# Mutations at an antibody interface with maize glutathione S-transferase 1

A phenylalanine on a helix, with aliphatic side chains and an asparagine nearby, marks this site on the C-terminal domain of glutathione S-transferase 1 from Zea mays. The binder is an antibody Fv. All structures are modeled, so every binding effect is a prediction rather than a measurement.

Target sequence: NLEEAAMVDVWIEVEANQYTAALNPILFQVLISPMLGGTTDQKVVDENLEKLKKVLEVYEARLTKCKYLAGDFLSLADLNHVSVTLCLFATPYASVLDAYPHVKAWWSGLMERPSVQKVAALMKPSA

Starting binder: VH: EVQLVQSGAEVKKPGESLKISCKGSGYTFTKNYMGWVRQMPGKGLEWMGFIDPSDGDTNYAPSFQGQVTISADKSISTAYLQWSSLKASDTAMYYCARQIKFFGRASIVSWGQGTLVTVSS VL: DIQMTQSPSSLSASVGDRVTITCRASQSISFFLAWYQQKPGKAPKLLIYAAEYLLSGVPSRFSGSGSGTDFTLTISSLQPEDFATYYCQQFDSLPLTFGQGTKVEIK

In silico complex, binder last:
């Protein structure tokens, strides 16, 4: 279906250019920089956290209308969020999702899927 | 800060055994992998493999599987690279490399100073 | 195994020049690429993590970009101390693999 494929493409671009673009600087500053001997630049974190909140407002509005981002069907547009969002949960800032109940429900639903759980298990640090 | 200090240069003959070491400090030794990288004279970098010091599990690049042994003694925060029978072609600089665990992957973030191994008849 | 191909193998440039080194992966590695600098007689050092993140203490004239299969390291204004060999390395999957290196010489 061309209309569904176009919508999937739109939301793949939104994930890459908006969601992940706001989240990656936070993840680097909080998770990676300290491991490399640097310090966290809190100004970068705060600025990108505000960008992420704006993105989540758009997501919240979308998810009041559709079960998934591209429509009432699961697609790559949703699944592309899994890895980067799992990284968010390794930071103190995962609670940002608490203000967006439809986003939180969407995420919880994704995490219930066996294929997503398999990815999550592979991403956890070994003991 | 984080330091990886390797044992000194070695001059060996073909057929001899050798074990070189790398002592890590400034971080929790068992929370990172320790890898080894070969650089033959005038050549590029080749990842040889790593060990997880917490359980002793190893992973070797295919070309090094069966050619060397990587081991660790976590009680003294030290990793080892070992040959049972050296060849002239083993002449190279060997670096240990601290690899941080990140989301199912492991990247090199720190390097030892290198151990030059010369094997000549 | 993921093959990493660097271009060029060597280059010669003047102080102040903009230098671009490329690295191509044989399959997508997302952003799981690192850049290392190795000066003669020294151990390599990490310059750029995850394609684009410049480490603390690395001069701002260095930058990285790219994702998927095509990656670029740029030195915006080459300095005499930048004489070195540069390596890319993928860390998406084992075995870890390096590019063959790019030797940068100052004219």
């Amino acid at each position: 279906n061309l209309e569904e494929a176009a919508m999937v493409d739109v939301w793949i671009e939104v994930e890459a250019n908006q969601y992940t673009a706001a989240l990656n600087p936070i993840l680097f500053q909080v998770l990676i920089s300290p491991m490399l001997g640097g310090t966290t630049d809190q100004k970068v974190v705060d600025e990108n956290l505000e960008k992420l909140k704006k993105v989540l407002e758009v997501y919240e509005a979308r998810l009041t209308k559709c079960k998934y981002l591209a429509g009432d069907f699961l697609s790559l547009a949703d699944l592309n969020h899994v890895s980067v969002t799992l990284c968010l949960f390794a930071t103190p800032y995962a609670s940002v999702l608490d203000a967006y109940p439809h986003v939180k429900a969407w995420w919880s639903g994704l995490m219930e899927r066996p294929s997503v759980q398999k990815v999550a298990a592979l991403m956890k640090p070994s003991a | 800060e984080v330091q990886l200090v390797q044992s000194g240069a070695e001059v060996k003959k073909p057929g001899e055994s050798l074990k070189i070491s790398c002592k890590g400090s400034g971080y929790t030794f068992t929370k990172n992998y320790m890898g080894w990288v070969r650089q033959m004279p005038g050549k590029g970098l080749e990842w040889m493999g790593f060990i997880d010091p917490s359980d002793g599990d190893t992973n070797y690049a295919p070309s090094f599987q069966g050619q060397v042994t990587i081991s660790a003694d976590k009680s003294i925060s030290t990793a080892y690279l070992q040959w049972s029978s050296l060849k002239a072609s083993d002449t190279a600089m060997y670096y240990c490399a601290r690899q941080i665990k990140f989301f199912g992957r492991a990247s090199i973030v720190s390097w030892g100073q290198g151990t030059l191994v010369t094997v000549s008849s | 195994d993921i093959q990493m191909t660097q271009s060029p193998s060597s280059l010669s440039a003047s102080v102040g020049d903009r230098v671009t080194i490329t690295c191509r992966a044989s399959q997508s590695i997302s952003f799981f690429l690192a850049w290392y600098q190795q000066k003669p007689g020294k151990a390599p050092k990490l310059l750029i993590y995850a394609a684009e993140y410049l480490l603390s203490g690395v001069p701002s004239r260095f930058s990285g970009s790219g994702s998927g299969t095509d990656f670029t390291l740029t030195i915006s204004s080459l300095q005499p101390e930048d004489f070195a060999t540069y390596y890319c390395q993928q860390f998406d999957s084992l075995p870890l693999t390096f590019g063959q290196g790019t030797k940068v010489e100052i004219k």

Binder residues are labeled HC (heavy chain) or LC (light chain), and numbering is sequential along each chain. Each candidate derives from the template, the best design so far.

## CDR-H3 and the CDR-L2 region

The first candidate carries F to W at HC position 103, where the CDR-H3 phenylalanine rests against target C87 and M123. The predicted binding outlook is neutral, and the template stays. Tryptophan keeps both contacts and adds target L27, suggesting that a larger ring fits but that bulk alone earns little.

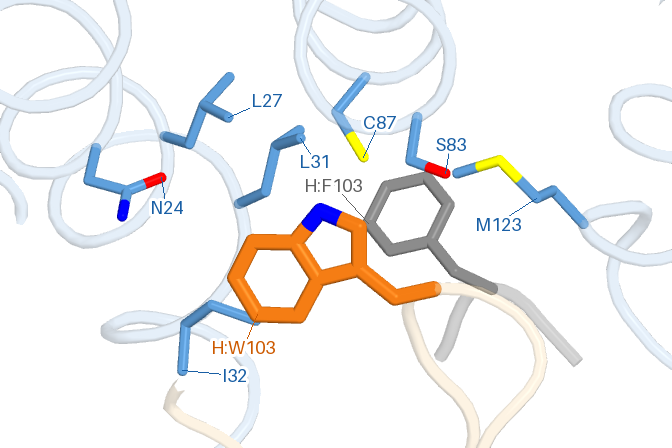
F to W at HC position 103, with the old side chain gray, the new one orange and target residues, including L27, C87 and M123, blue. Only one of the repeated predictions is pictured each time, with dashes for its possible hydrogen bonds; only those that persist from model to model count as bonds in the text.

Y to V at LC position 53 replaces a CDR-L2 ring lying against target N24 and F28. With it, the binder is predicted to hold the target less firmly. No reliable pose emerges; valine may be too short to cover this surface.

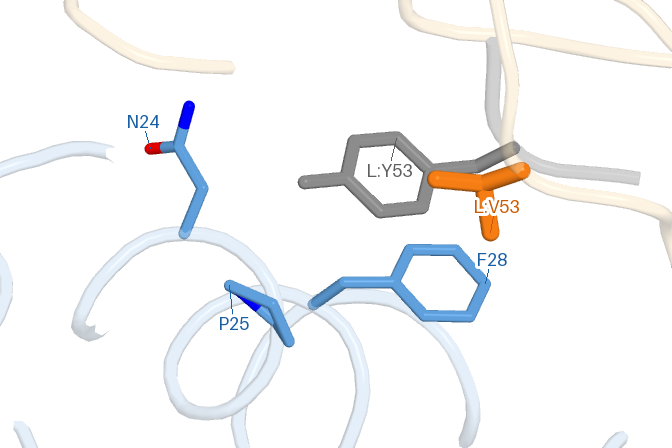
Y to V at LC position 53, beside target N24, P25 and F28.

The next candidate pairs F to L at HC position 103 with L to F at LC position 55. The former residue contacts target C87 and M123, the latter target L36. This variant loses predicted affinity. Its placement is uncertain, and neither mutation can be blamed alone.

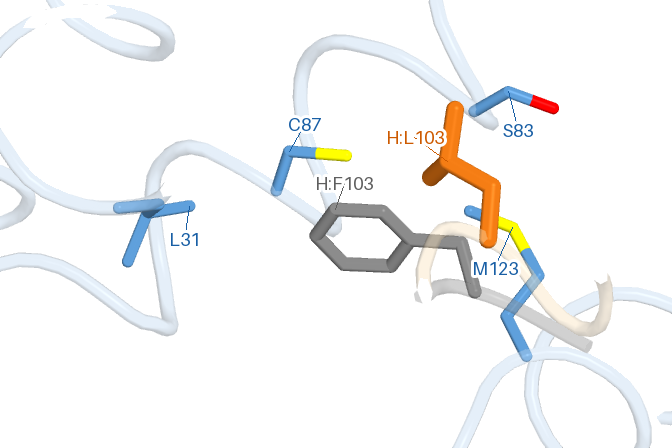
F to L at HC position 103, overlaid on the template's pose near target C87 and M123.

Y to R at LC position 53 puts a flexible, charged side chain in place of the ring on target N24 and F28. In a word, the prediction is worse. The binding geometry is unresolved, but a charge plausibly suits target F28 less well than an aromatic partner does.

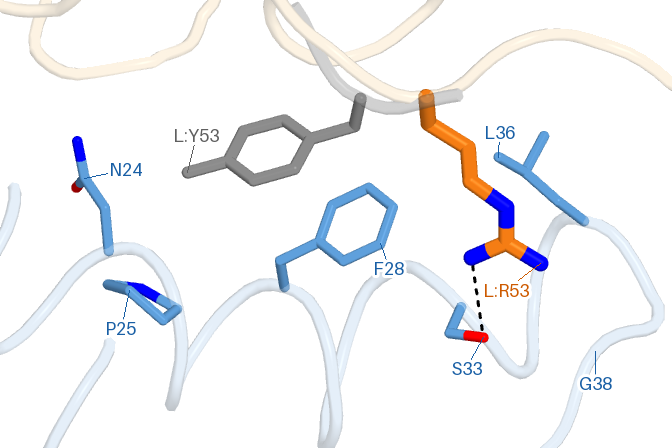
Y to R at LC position 53, near target N24, P25 and F28.

R to N at HC position 98 shortens a CDR-H3 residue that grazes target M35. The model suggests that this leaves affinity lower than before. There is no dependable pose, and so light a contact does not readily explain the loss.

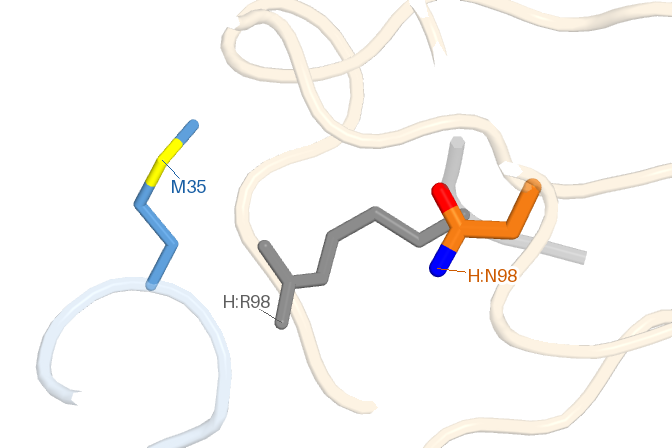
R to N at HC position 98, beside target M35.

F to Y at HC position 103 adds a hydroxyl to the ring contacting target C87 and M123. The predicted outlook is positive, and this candidate becomes the template. The tyrosine hydrogen-bonds to target N24 and settles against target L27, S83 and V84. The gain probably comes from combining aromatic packing with a polar anchor.

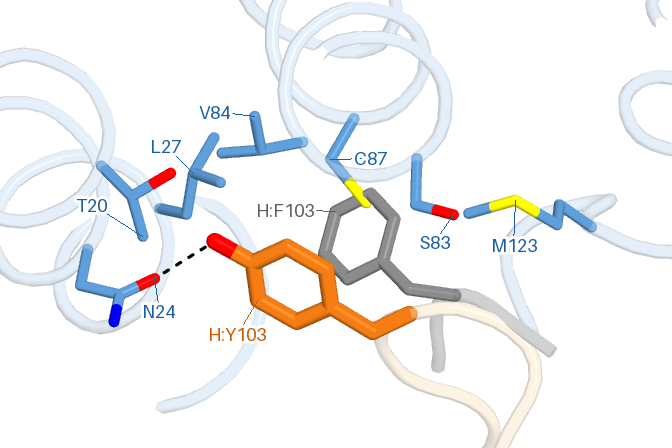
F to Y at HC position 103, with the old binder overlaid on the new pose near target N24, L27, S83 and V84.

## CDR-H1, the LC framework and the aromatic contacts

N to Y at HC position 32 enlarges a CDR-H1 residue that brushes target S126. The binder is expected to grip less firmly. The tyrosine only skims target M35, apparently adding bulk without useful packing.

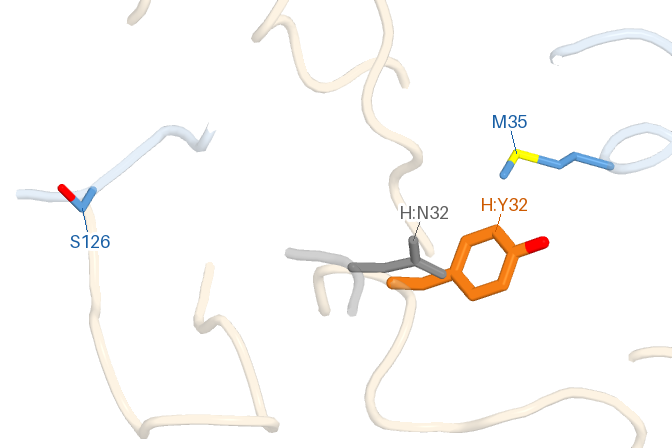
N to Y at HC position 32, with target M35 and S126.

G to F at HC position 104 comes with Y to L at LC position 49. The glycine scarcely reaches target M123, while the framework tyrosine spans target F28, I32 and L36. The variant loses computed affinity and has no well-defined pose. Crowding in CDR-H3 or loss of the LC ring could be responsible.

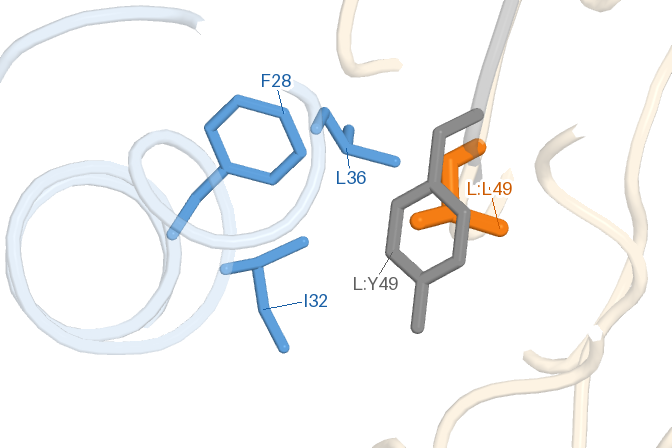
Y to L at LC position 49, beside target F28, I32 and L36.

Another candidate combines Y to R at LC position 49 with Y to F at LC position 53. Both tyrosines contact target F28, and LC Y49 also meets target I32 and L36. The prediction, in short, is far worse. The binder cannot be placed reliably. A charge on this hydrophobic patch is a plausible cause, although the mutations are not separated.

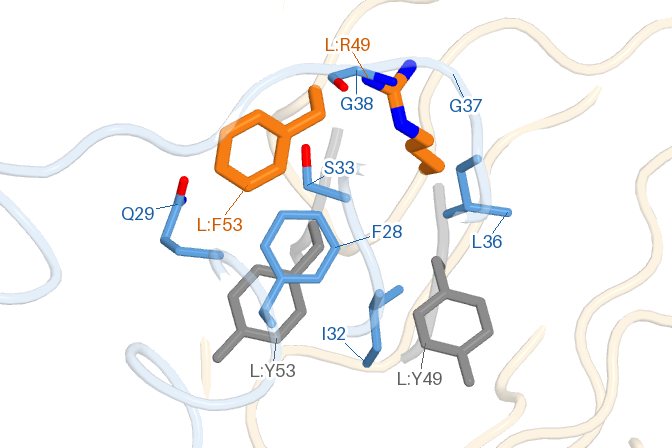
Y to R at LC position 49 and Y to F at LC position 53, near target F28, I32 and L36.

Y to I at LC position 53 exchanges the ring on target F28 for a branched aliphatic group. Modeling puts affinity lower than before. The pose is uncertain, but together with valine this suggests that hydrophobicity cannot substitute for a flat ring.

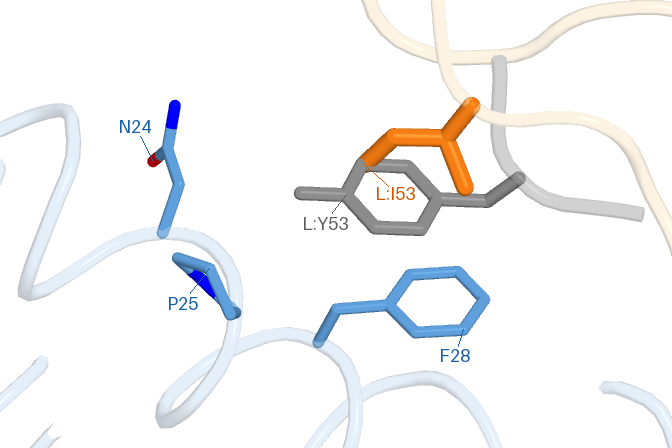
Y to I at LC position 53, beside target N24, P25 and F28.

## The CDR-H3 loop

F to G at HC position 102 accompanies Y to K at HC position 103. The phenylalanine lies against target L27 and I32, while the tyrosine bonds to target N24 and contacts target L27, S83 and V84. The predicted outlook is strongly negative. No credible pose remains, probably because removing both rings strips much of the loop's packing surface.

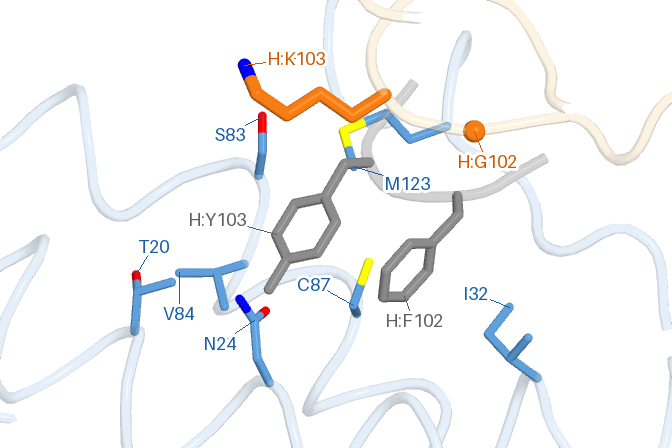
F to G at HC position 102 and Y to K at HC position 103, overlaid on the template's pose near target N24, I32 and V84.

A to V at HC position 106 alters a residue with no persistent target contact. With it, the binder is predicted to hold the target far more firmly, and the mutation joins the template. Valine makes no persistent contact either, so contacts do not explain the gain. Its branched side chain may steady the loop.

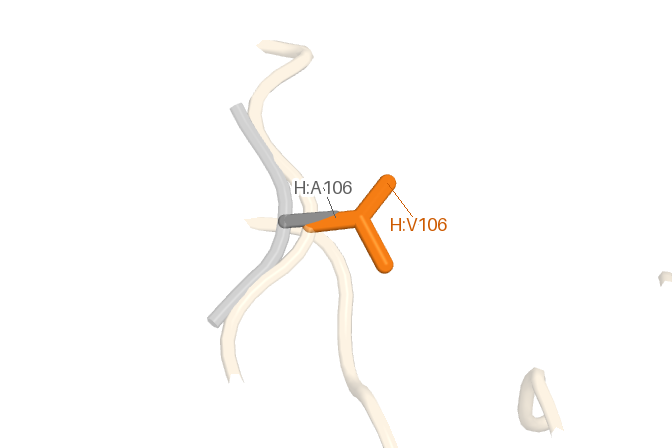
A to V at HC position 106, with no target residue close enough to draw.

## Contacts along the target helices

Y to F at LC position 53 is paired with L to P at LC position 54. The tyrosine rests on target F28, and the leucine has no consistent target contact. The variant gains predicted affinity, and both mutations enter the template. LC F53 covers target N24, P25 and F28, and LC P54 grazes target F28, while LC Y49 loses target L36. Broader ring packing or a stiffer loop could contribute, but neither mutation is tested alone.

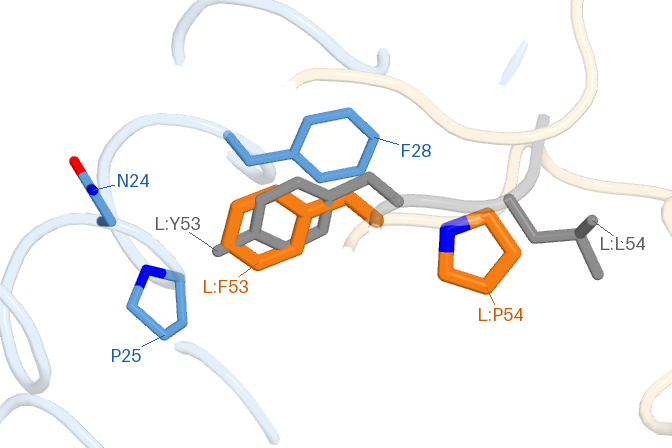
Y to F at LC position 53 and L to P at LC position 54, beside target N24, P25 and F28.

N to L at HC position 32 replaces a polar residue that now lightly touches target M35. Put briefly, the prediction is far worse. The leucine packs against target M35, and LC L46 gains contact with target L36, which leaves the loss unexplained. Given the tyrosine result, this position may need a small polar residue.

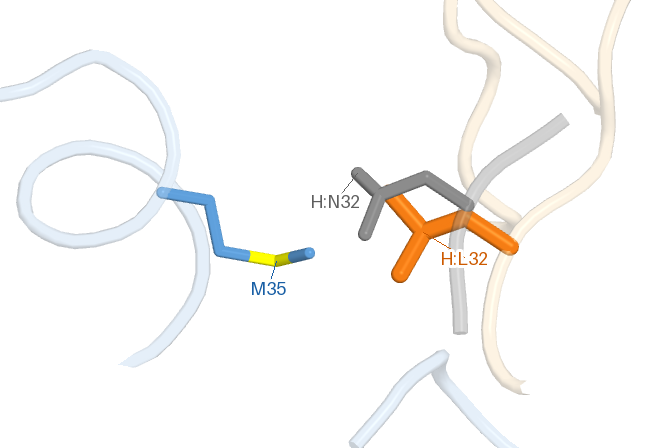
N to L at HC position 32, beside target M35.

Y to T at LC position 49 removes the ring lying across target F28 and I32. The model suggests that affinity ends up far lower. No trustworthy pose is found; threonine retains a hydroxyl but probably cannot bridge these residues.

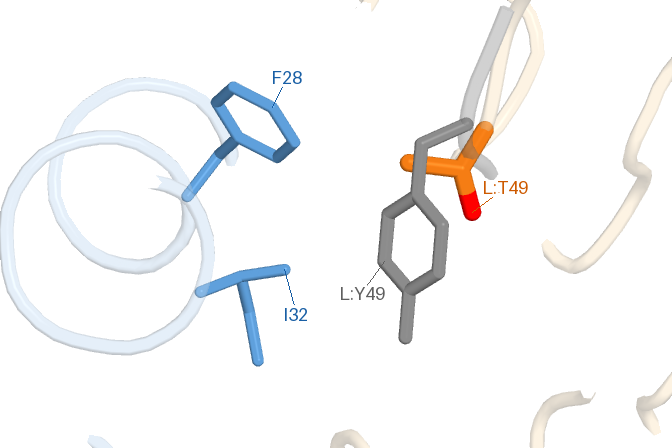
Y to T at LC position 49, beside target F28 and I32.

Y to L at HC position 103 replaces a residue that hydrogen-bonds to target N24 and nestles among target N24, L27, S83, V84 and C87. The predicted binding outlook is strongly negative. Leucine keeps target S83, V84 and C87 but loses N24 and L27, implying that the ring's reach and its hydroxyl matter.

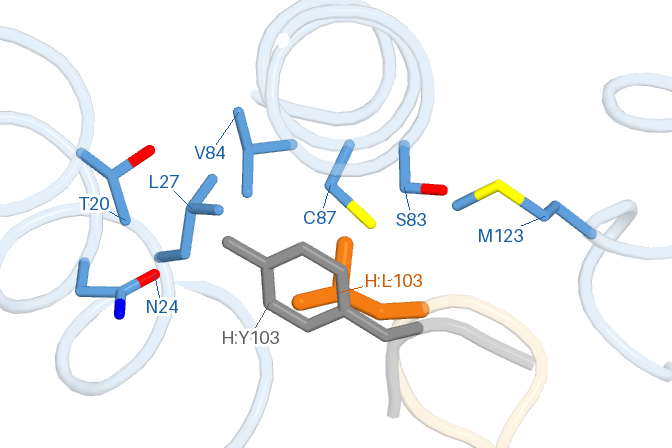
Y to L at HC position 103, among target N24, L27, S83, V84 and C87.

## The whole interface

The best design carries F to Y at HC position 103, A to V at HC position 106, Y to F at LC position 53 and L to P at LC position 54. Its predicted binding is far better than that of the starting binder, and its interface is modeled with confidence.

Final binder: VH: EVQLVQSGAEVKKPGESLKISCKGSGYTFTKNYMGWVRQMPGKGLEWMGFIDPSDGDTNYAPSFQGQVTISADKSISTAYLQWSSLKASDTAMYYCARQIKFYGRVSIVSWGQGTLVTVSS VL: DIQMTQSPSSLSASVGDRVTITCRASQSISFFLAWYQQKPGKAPKLLIYAAEFPLSGVPSRFSGSGSGTDFTLTISSLQPEDFATYYCQQFDSLPLTFGQGTKVEIK

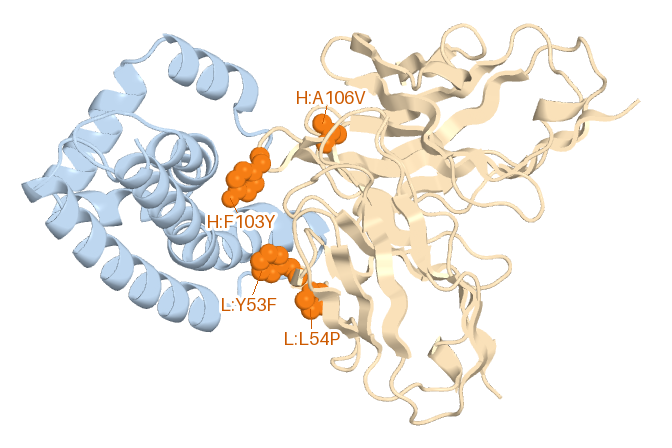
The final complex, with the target pale blue, the binder pale orange and the side chains that differ from the start as orange spheres.

The predictions favor aromatic side chains on this largely hydrophobic helical surface. HC position 103 does best with tyrosine, which packs while bonding to target N24. LC Y49 covers target F28 and I32, and LC position 53 prefers a ring against target F28, with the best result from LC F53 alongside LC P54. HC I100, HC F102, HC V109 and LC L55 supply further hydrophobic contact across target L27, I32, M35 and L36, while LC F31 meets target N24.

Around this core, the predictions favor HC R98, which in the final model hydrogen-bonds to the backbone of target M35, and HC V106, despite its lack of steady contact. They disfavor larger, more hydrophobic replacements for HC N32, and any exchange of the interface rings for small, aliphatic or positively charged side chains.